# Mutating a nanobody against a Methyloglobulus toxin

The surface this nanobody covered was mostly helical. A tryptophan, a tyrosine and several polar side chains lay toward one end, followed by a run of glutamates, a patch of leucine and isoleucine, and a short strand ending in a loop. It belonged to a toxin from Methyloglobulus sp., and the sequence here may be just one domain of that protein.

Target: MQGCKLSKEAQHDLTAIKDYTRINWGNKQAQRYVSEIKECLETLVINPELGKSRDEVCEGLRSIGIGQHVIFYRMGKTDIEVARVLHGRMDVVDRFSHE

Starting nanobody: QVQLVESGGGLVQPGGSLRLSCAASGSINPGGRMGWYRQAPGKQRELVAHISYLGRTDYADSVKGRFTISRDNAKNTVYLQMNSLKPEDTAVYYCNELQYIPGSGEYIPPSDYDSWGQGTQVTVSS

Predicted starting complex, target first:
Amino acid sequence: MQGCKLSKEAQHDLTAIKDYTRINWGNKQAQRYVSEIKECLETLVINPELGKSRDEVCEGLRSIGIGQHVIFYRMGKTDIEVARVLHGRMDVVDRFSHE
Amino acid sequence: QVQLVESGGGLVQPGGSLRLSCAASGSINPGGRMGWYRQAPGKQRELVAHISYLGRTDYADSVKGRFTISRDNAKNTVYLQMNSLKPEDTAVYYCNELQYIPGSGEYIPPSDYDSWGQGTQVTVSS
């Protein structure tokens, strides 16, 4: 996606989301959900400030919710940098505590 | 927590038009979709139309070509323009954020939502 860099961890997160949705609800639903996550990323590329500041987790971190997941990202100079896409009930402090 | 207030309902003759508004008093998640729902007497609540932050729309077959959903992000307001109204459109209309089954790309049924606004009554009668 133009204007958007996915970390290795975020790429794995998205693959896991797609596979889980496909296995449990089928290909059509997996394609729809992935498409909506991609649209949320397009929204952030256009307006990176729409997410919430998450400096309490890591300096410069921001988040935005989509469905049952949360996109964690940073604002780069010319793009957004997606760190993780985590289920909304996961403990984000543990996932970013090495900072 | 988003607070949503529906307005713009009324009594109208068949073939008439109404425009509904959904004003949000709190933050709307720009990553999600906003939807209009309706509940006719003795029926279950059903999704009628929904729209993304970027303006991408989807409609129930029963309203395609007659209803138009739109949004004004600066005003945190969602609209439903209803044209060519039929008696079958008589219902209380509600807005809400679309919610997903946990870990899924599928929407939960409206009966599983925890909260709704008061809605706005639309009555189409000769």

Residues are numbered sequentially along each chain, not by an antibody scheme. Every structure and binding outcome here came from a prediction model, and none was measured. Each candidate was made from the best design so far and compared with it.

## P30Y

The binder's Pro30, in CDR1, rested against target Leu50 and Ile64. Replacing it with tyrosine was predicted to be strongly deleterious. The model could not place this candidate reliably, perhaps because a compact proline suited the hydrophobic patch better than a long aromatic side chain.

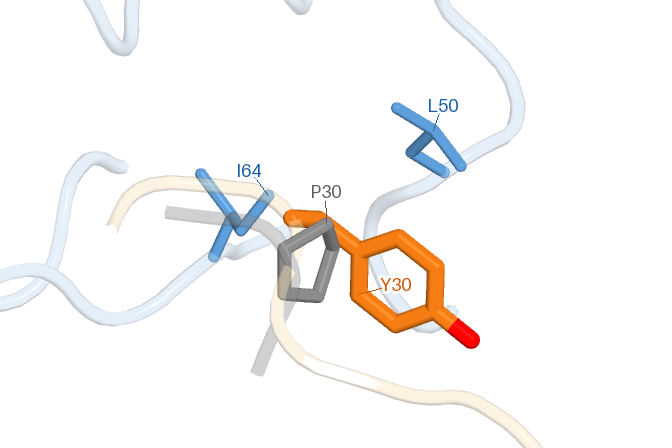
P30Y beside target Leu50 and Ile64, with the old side chain in gray, the new one in orange and target residues in blue. These views use one predicted model apiece and draw its polar contacts as dashes; only those that persist from model to model count as bonds in the text.

## E106K

In CDR3, Glu106 formed a salt bridge with target Arg32 and both touched and hydrogen-bonded to target Gln29. Reversing its charge was predicted to be neutral, and the starting design stayed. Lys106 lay against the target's Trp25 and Gln29, so either the lost polar contacts mattered little or the new packing compensated.

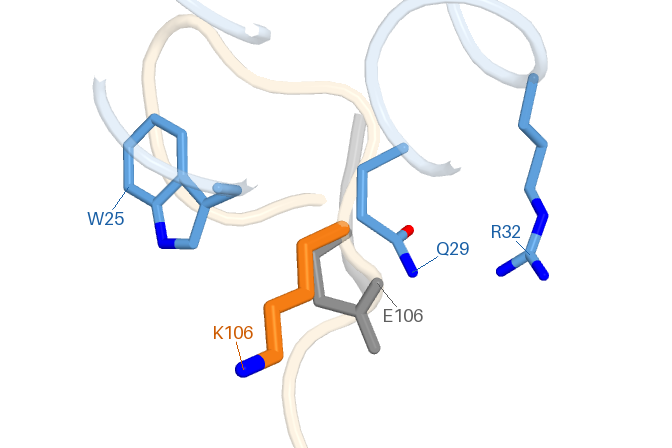
E106K with target Trp25, Gln29 and Arg32.

## Y53W and L54A

These mutations enlarged one CDR2 residue and trimmed its neighbor. Tyr53 had leaned on target Thr43 and Leu50, and Leu54 on target Glu42 and Thr43. The candidate scored far below the best design so far and had no dependable pose. Crowding from tryptophan or lost packing from alanine could each have been responsible.

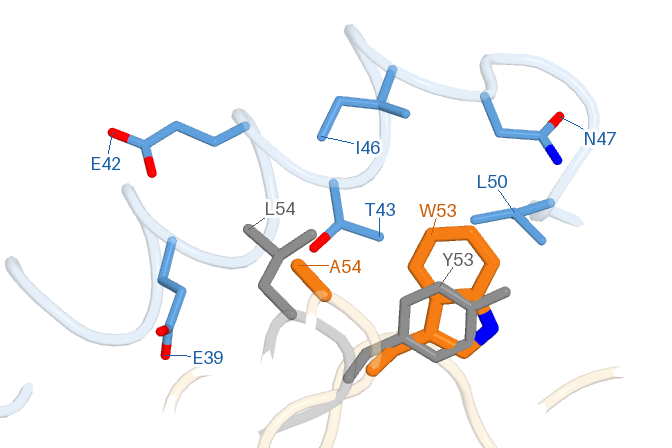
Y53W and L54A with target Glu39, Glu42, Thr43, Ile46, Asn47 and Leu50.

## G31F and R56K

Gly31 in CDR1 only grazed the target's Cys40, Ile64, Gly65 and Ile66. Arg56 in CDR2 lay against target Glu39 and formed salt bridges with it and Glu42. The calculation strongly disfavored changing them to phenylalanine and lysine. Its pose was uncertain, and neither mutation could be singled out from this candidate alone.

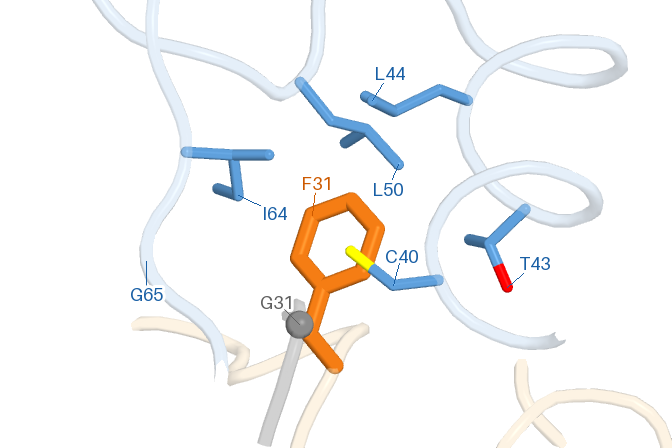
G31F with target Cys40, Thr43, Leu44, Leu50, Ile64 and Gly65.

## L54I

The binder's Leu54, which touched target Glu42 and Thr43, became its isomer isoleucine. This was computed to be highly unfavorable, and no reliable complex emerged. Isoleucine branches closer to the backbone, so shape may have mattered here beyond hydrophobicity.

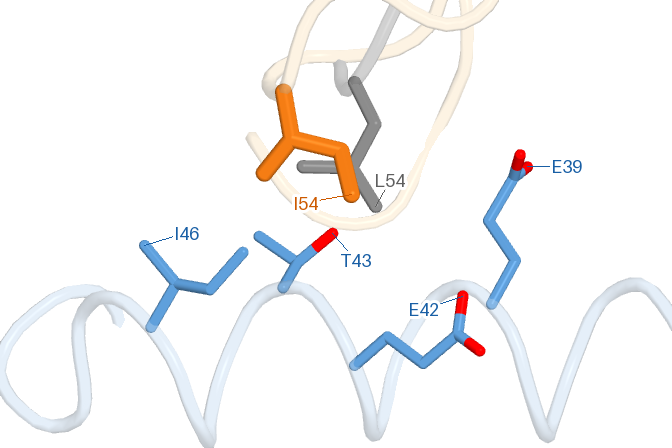
L54I with target Glu39, Glu42, Thr43 and Ile46.

## S52Y

Ser52 in CDR2 hydrogen-bonded to target Glu39. With tyrosine there, the candidate scored far below the best design so far, and its placement was unclear. Tyrosine also has a hydroxyl, but probably held it too far out to replace serine's.

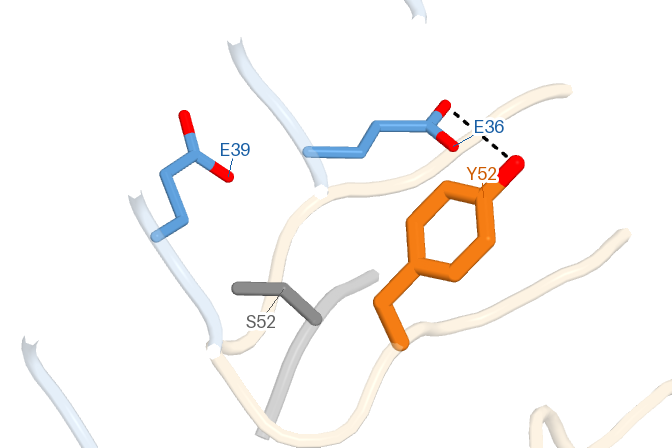
S52Y with target Glu36 and Glu39.

## G31F

Phenylalanine alone now replaced the binder's Gly31, which skimmed target Cys40 and the strand from Ile64 to Ile66. The mutation was predicted to be severely deleterious, again without a trustworthy pose. It was enough to account for the earlier result with R56K, and suggested that glycine's light contact reflected a lack of room.

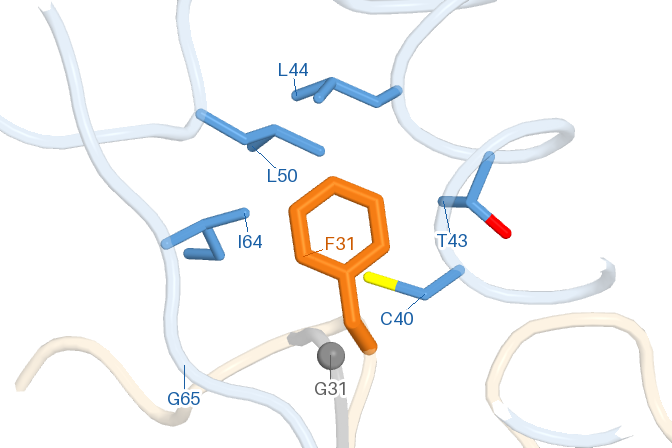
G31F with target Cys40, Thr43, Leu44, Leu50, Ile64 and Gly65.

## R56G and S104T

One mutation removed the Arg56 side chain that paired with target Glu39 and Glu42. The other added a methyl group to CDR3's Ser104, which touched target Trp25. Together they were heavily disfavored by the calculation, which settled on no credible pose. Losing the salt bridges seemed the likelier cause, though neither mutation was tested alone.

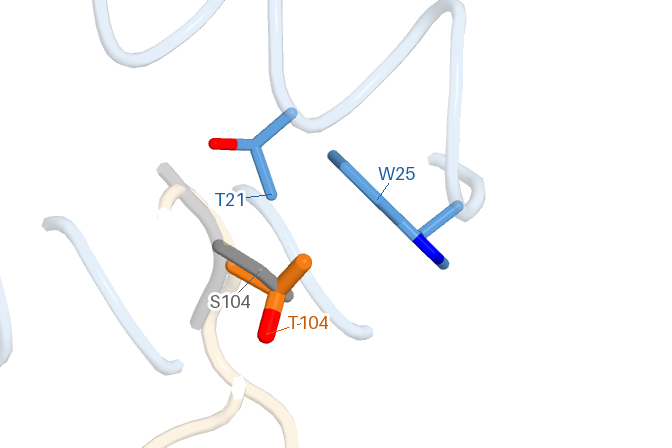
S104T with target Thr21 and Trp25.

## G103P

Gly103 in CDR3 made only glancing contact with the target's Tyr20, Thr21, Trp25, Gln68 and His69. Proline in its place was predicted to be strongly beneficial, and this candidate became the best design so far.

Pro103 packed against target Trp25, and contacts shifted along the loop. The binder's Gln99 gained a hydrogen bond to the backbone of target Gly67, which binder Ile101 now touched. Binder Tyr100 lost its contacts with target Glu36 and Gly67 and settled against target Arg32. Giving the tryptophan a side chain to lie against may have helped, as may the loop's new arrangement.

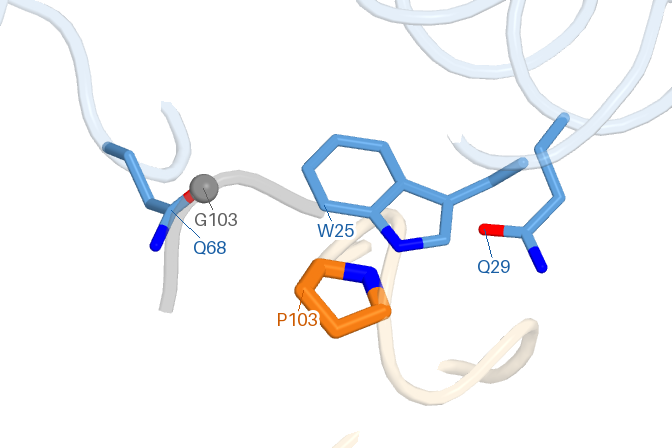
G103P with target Trp25, Gln29 and Gln68, the old binder laid onto the new pose.

## S52Y

With Pro103 carried forward, tyrosine again replaced Ser52, the binder's hydrogen-bond partner for target Glu39. It was computed to be very unfavorable and gave no convincing pose. The altered CDR3 had apparently done nothing to make room for a ring in CDR2.

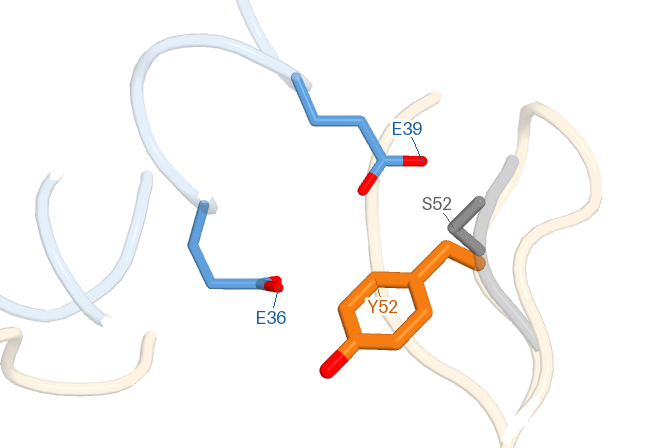
S52Y with target Glu36 and Glu39, the variant laid onto the earlier design's pose.

## P103R and E106K

The binder's Pro103, lying on target Trp25, became arginine, while Glu106, which no longer had a steady target contact, became lysine. This candidate scored above the best design so far and replaced it, carrying both mutations forward.

Arg103 still packed on Trp25, and Lys106 found no lasting partner. Binder Tyr100 regained contact with target Glu36, while binder Ile101 left target Gly67 and the backbone of binder Pro102 lost a hydrogen bond to target Gln29. Arginine can lie favorably against an aromatic ring, and added positive charge may have suited the glutamate-rich surface. E106K had been neutral in the starting design, but neither mutation was isolated in this one.

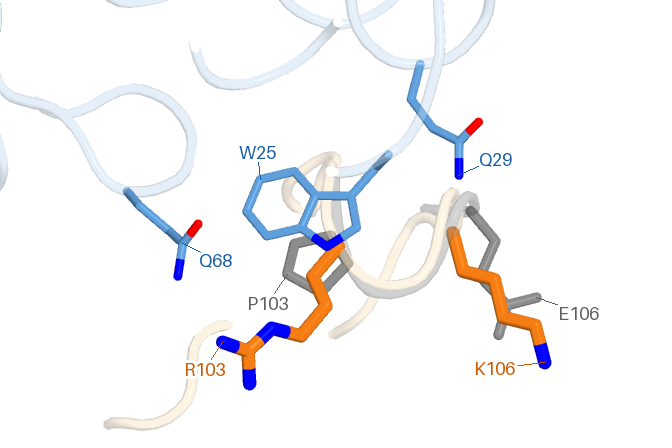
P103R and E106K with target Trp25, Gln29 and Gln68.

## G31E and Y107W

Glutamate replaced the binder's Gly31, which brushed target Cys40 and the nearby strand. Tryptophan replaced CDR3's Tyr107, which hydrogen-bonded to target Arg32 and Glu36 and packed on the latter. The pair was predicted to be strongly deleterious.

Trp107 kept the packing but not the hydrogen bonds. Glu31 pressed against target Gly65 and Ile66, while binder Asn29 and Gln99 lost their hydrogen bonds to the backbone of target Gly65 and Gly67. Gln99 also left Ile66. Either crowding at the strand or the missing tyrosine hydroxyl could have contributed.

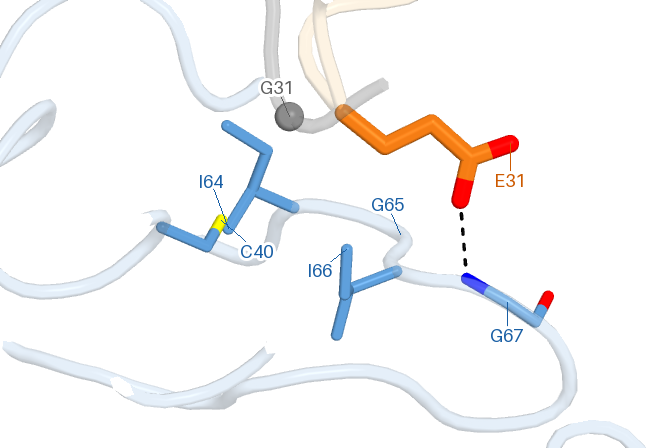
G31E with target Cys40, Ile64, Gly65, Ile66 and Gly67.

## G31D and Y100R

Here the binder's Gly31, close to the same strand, became aspartate. Its Tyr100, nestled among target Gln29, Arg32, Tyr33 and Glu36, became arginine. The candidate scored far below the best design so far and could not be docked with confidence. This fitted a shortage of space at position 31, but the lost aromatic ring could also have explained it.

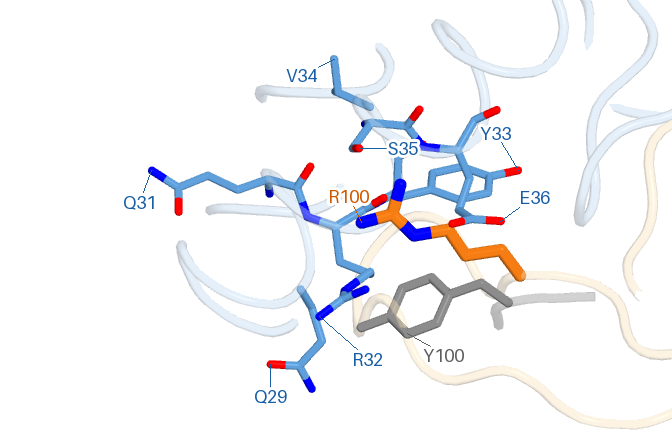
Y100R with target Gln29 and Gln31 through Glu36, the variant laid onto the earlier design's pose.

## P30D

Aspartate took the place of binder Pro30 against target Leu50 and Ile64. The calculation strongly disfavored it. Asp30 formed a backbone-to-backbone hydrogen bond with target Gly65 and also bonded to the backbone of Gly67, but the hydrophobic packing vanished. Binder Asn29 and Gln99 lost their own bonds to those glycines, and Gln99 left target Ile66. The new bonds apparently displaced existing ones without making up for proline's fit.

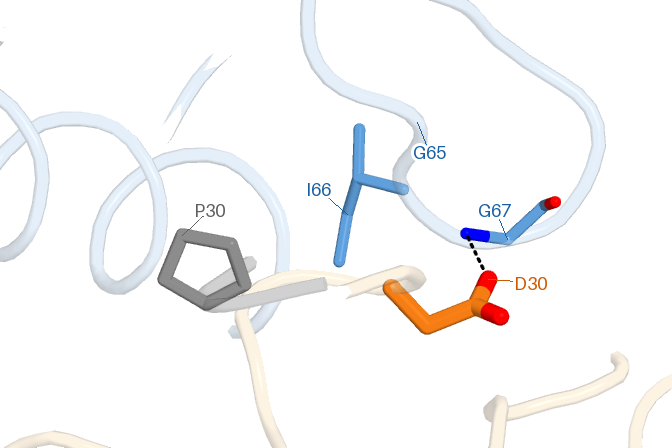
P30D with target Gly65, Ile66 and Gly67, the old binder laid onto the new pose.

## R33K

Arg33 in CDR1 formed salt bridges with target Glu36 and Glu39. Swapping it for lysine was computed to be highly unfavorable. Yet Lys33 kept those bridges, binder Leu54 gained contact with target Ile46, and the only loss was binder Gln99's packing on target Ile66. The contacts did not explain so large a drop.

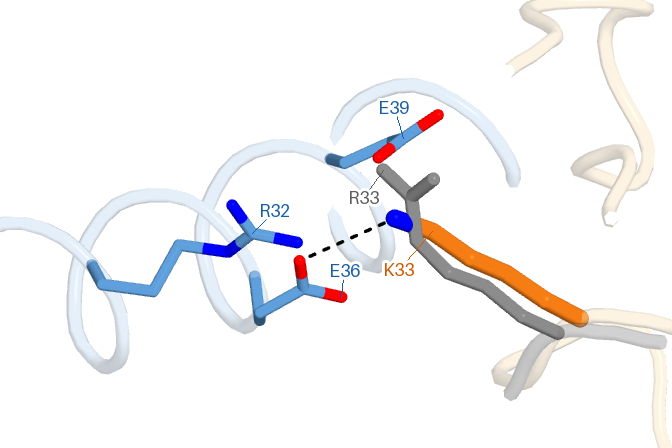
R33K with target Arg32, Glu36 and Glu39.

## P30L and Y100K

Leucine replaced binder Pro30 on target Leu50 and Ile64, and lysine replaced binder Tyr100 among target Gln29, Arg32, Tyr33 and Glu36. The combination was predicted to be severely deleterious, with no reliable pose. Both mutations removed a ring that packed on the target, and their effects could not be separated.

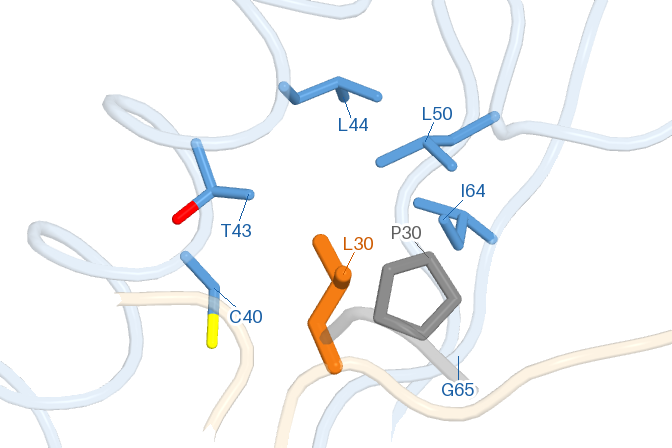
P30L with target Cys40, Thr43, Leu44, Leu50, Ile64 and Gly65.

## The best design and what the target wants

The overall best design differed from the start by G103R and E106K. It scored far above the starting nanobody, with a confidently predicted interface.

Final nanobody: QVQLVESGGGLVQPGGSLRLSCAASGSINPGGRMGWYRQAPGKQRELVAHISYLGRTDYADSVKGRFTISRDNAKNTVYLQMNSLKPEDTAVYYCNELQYIPRSGKYIPPSDYDSWGQGTQVTVSS

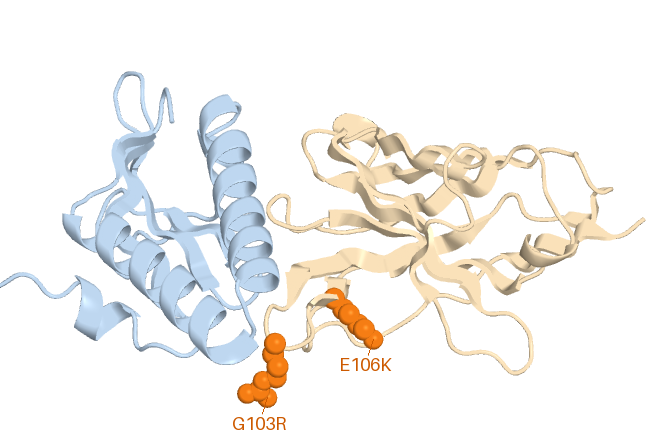
The final complex, with the target in pale blue, the binder in pale orange and side chains that differ from the start as orange spheres.

Near target Trp25, the predictions favored a side chain at binder position 103 that could pack on the ring: proline, or arginine together with Lys106. Binder Pro102 also covered this end, touching target Thr21, Trp25 and Tyr33.

Along the acidic helix, they favored keeping binder Arg33 opposite Glu36 and Glu39, a small hydrogen-bonding Ser52, and Leu54 against Glu42 and Thr43. Binder Arg56 added salt bridges, Tyr53 and Tyr100 aromatic packing, and Tyr107 hydrogen bonds, though these were only ever mutated in pairs.

At the hydrophobic patch and strand, the predictions favored binder Pro30 and Gly31, with Asn29 and Gln99 bonding to the target backbone. They argued against bulk at binder positions 30, 31 and 52, against trading proline's packing for a charged group, and against assuming that swaps such as L54I or R33K would be harmless.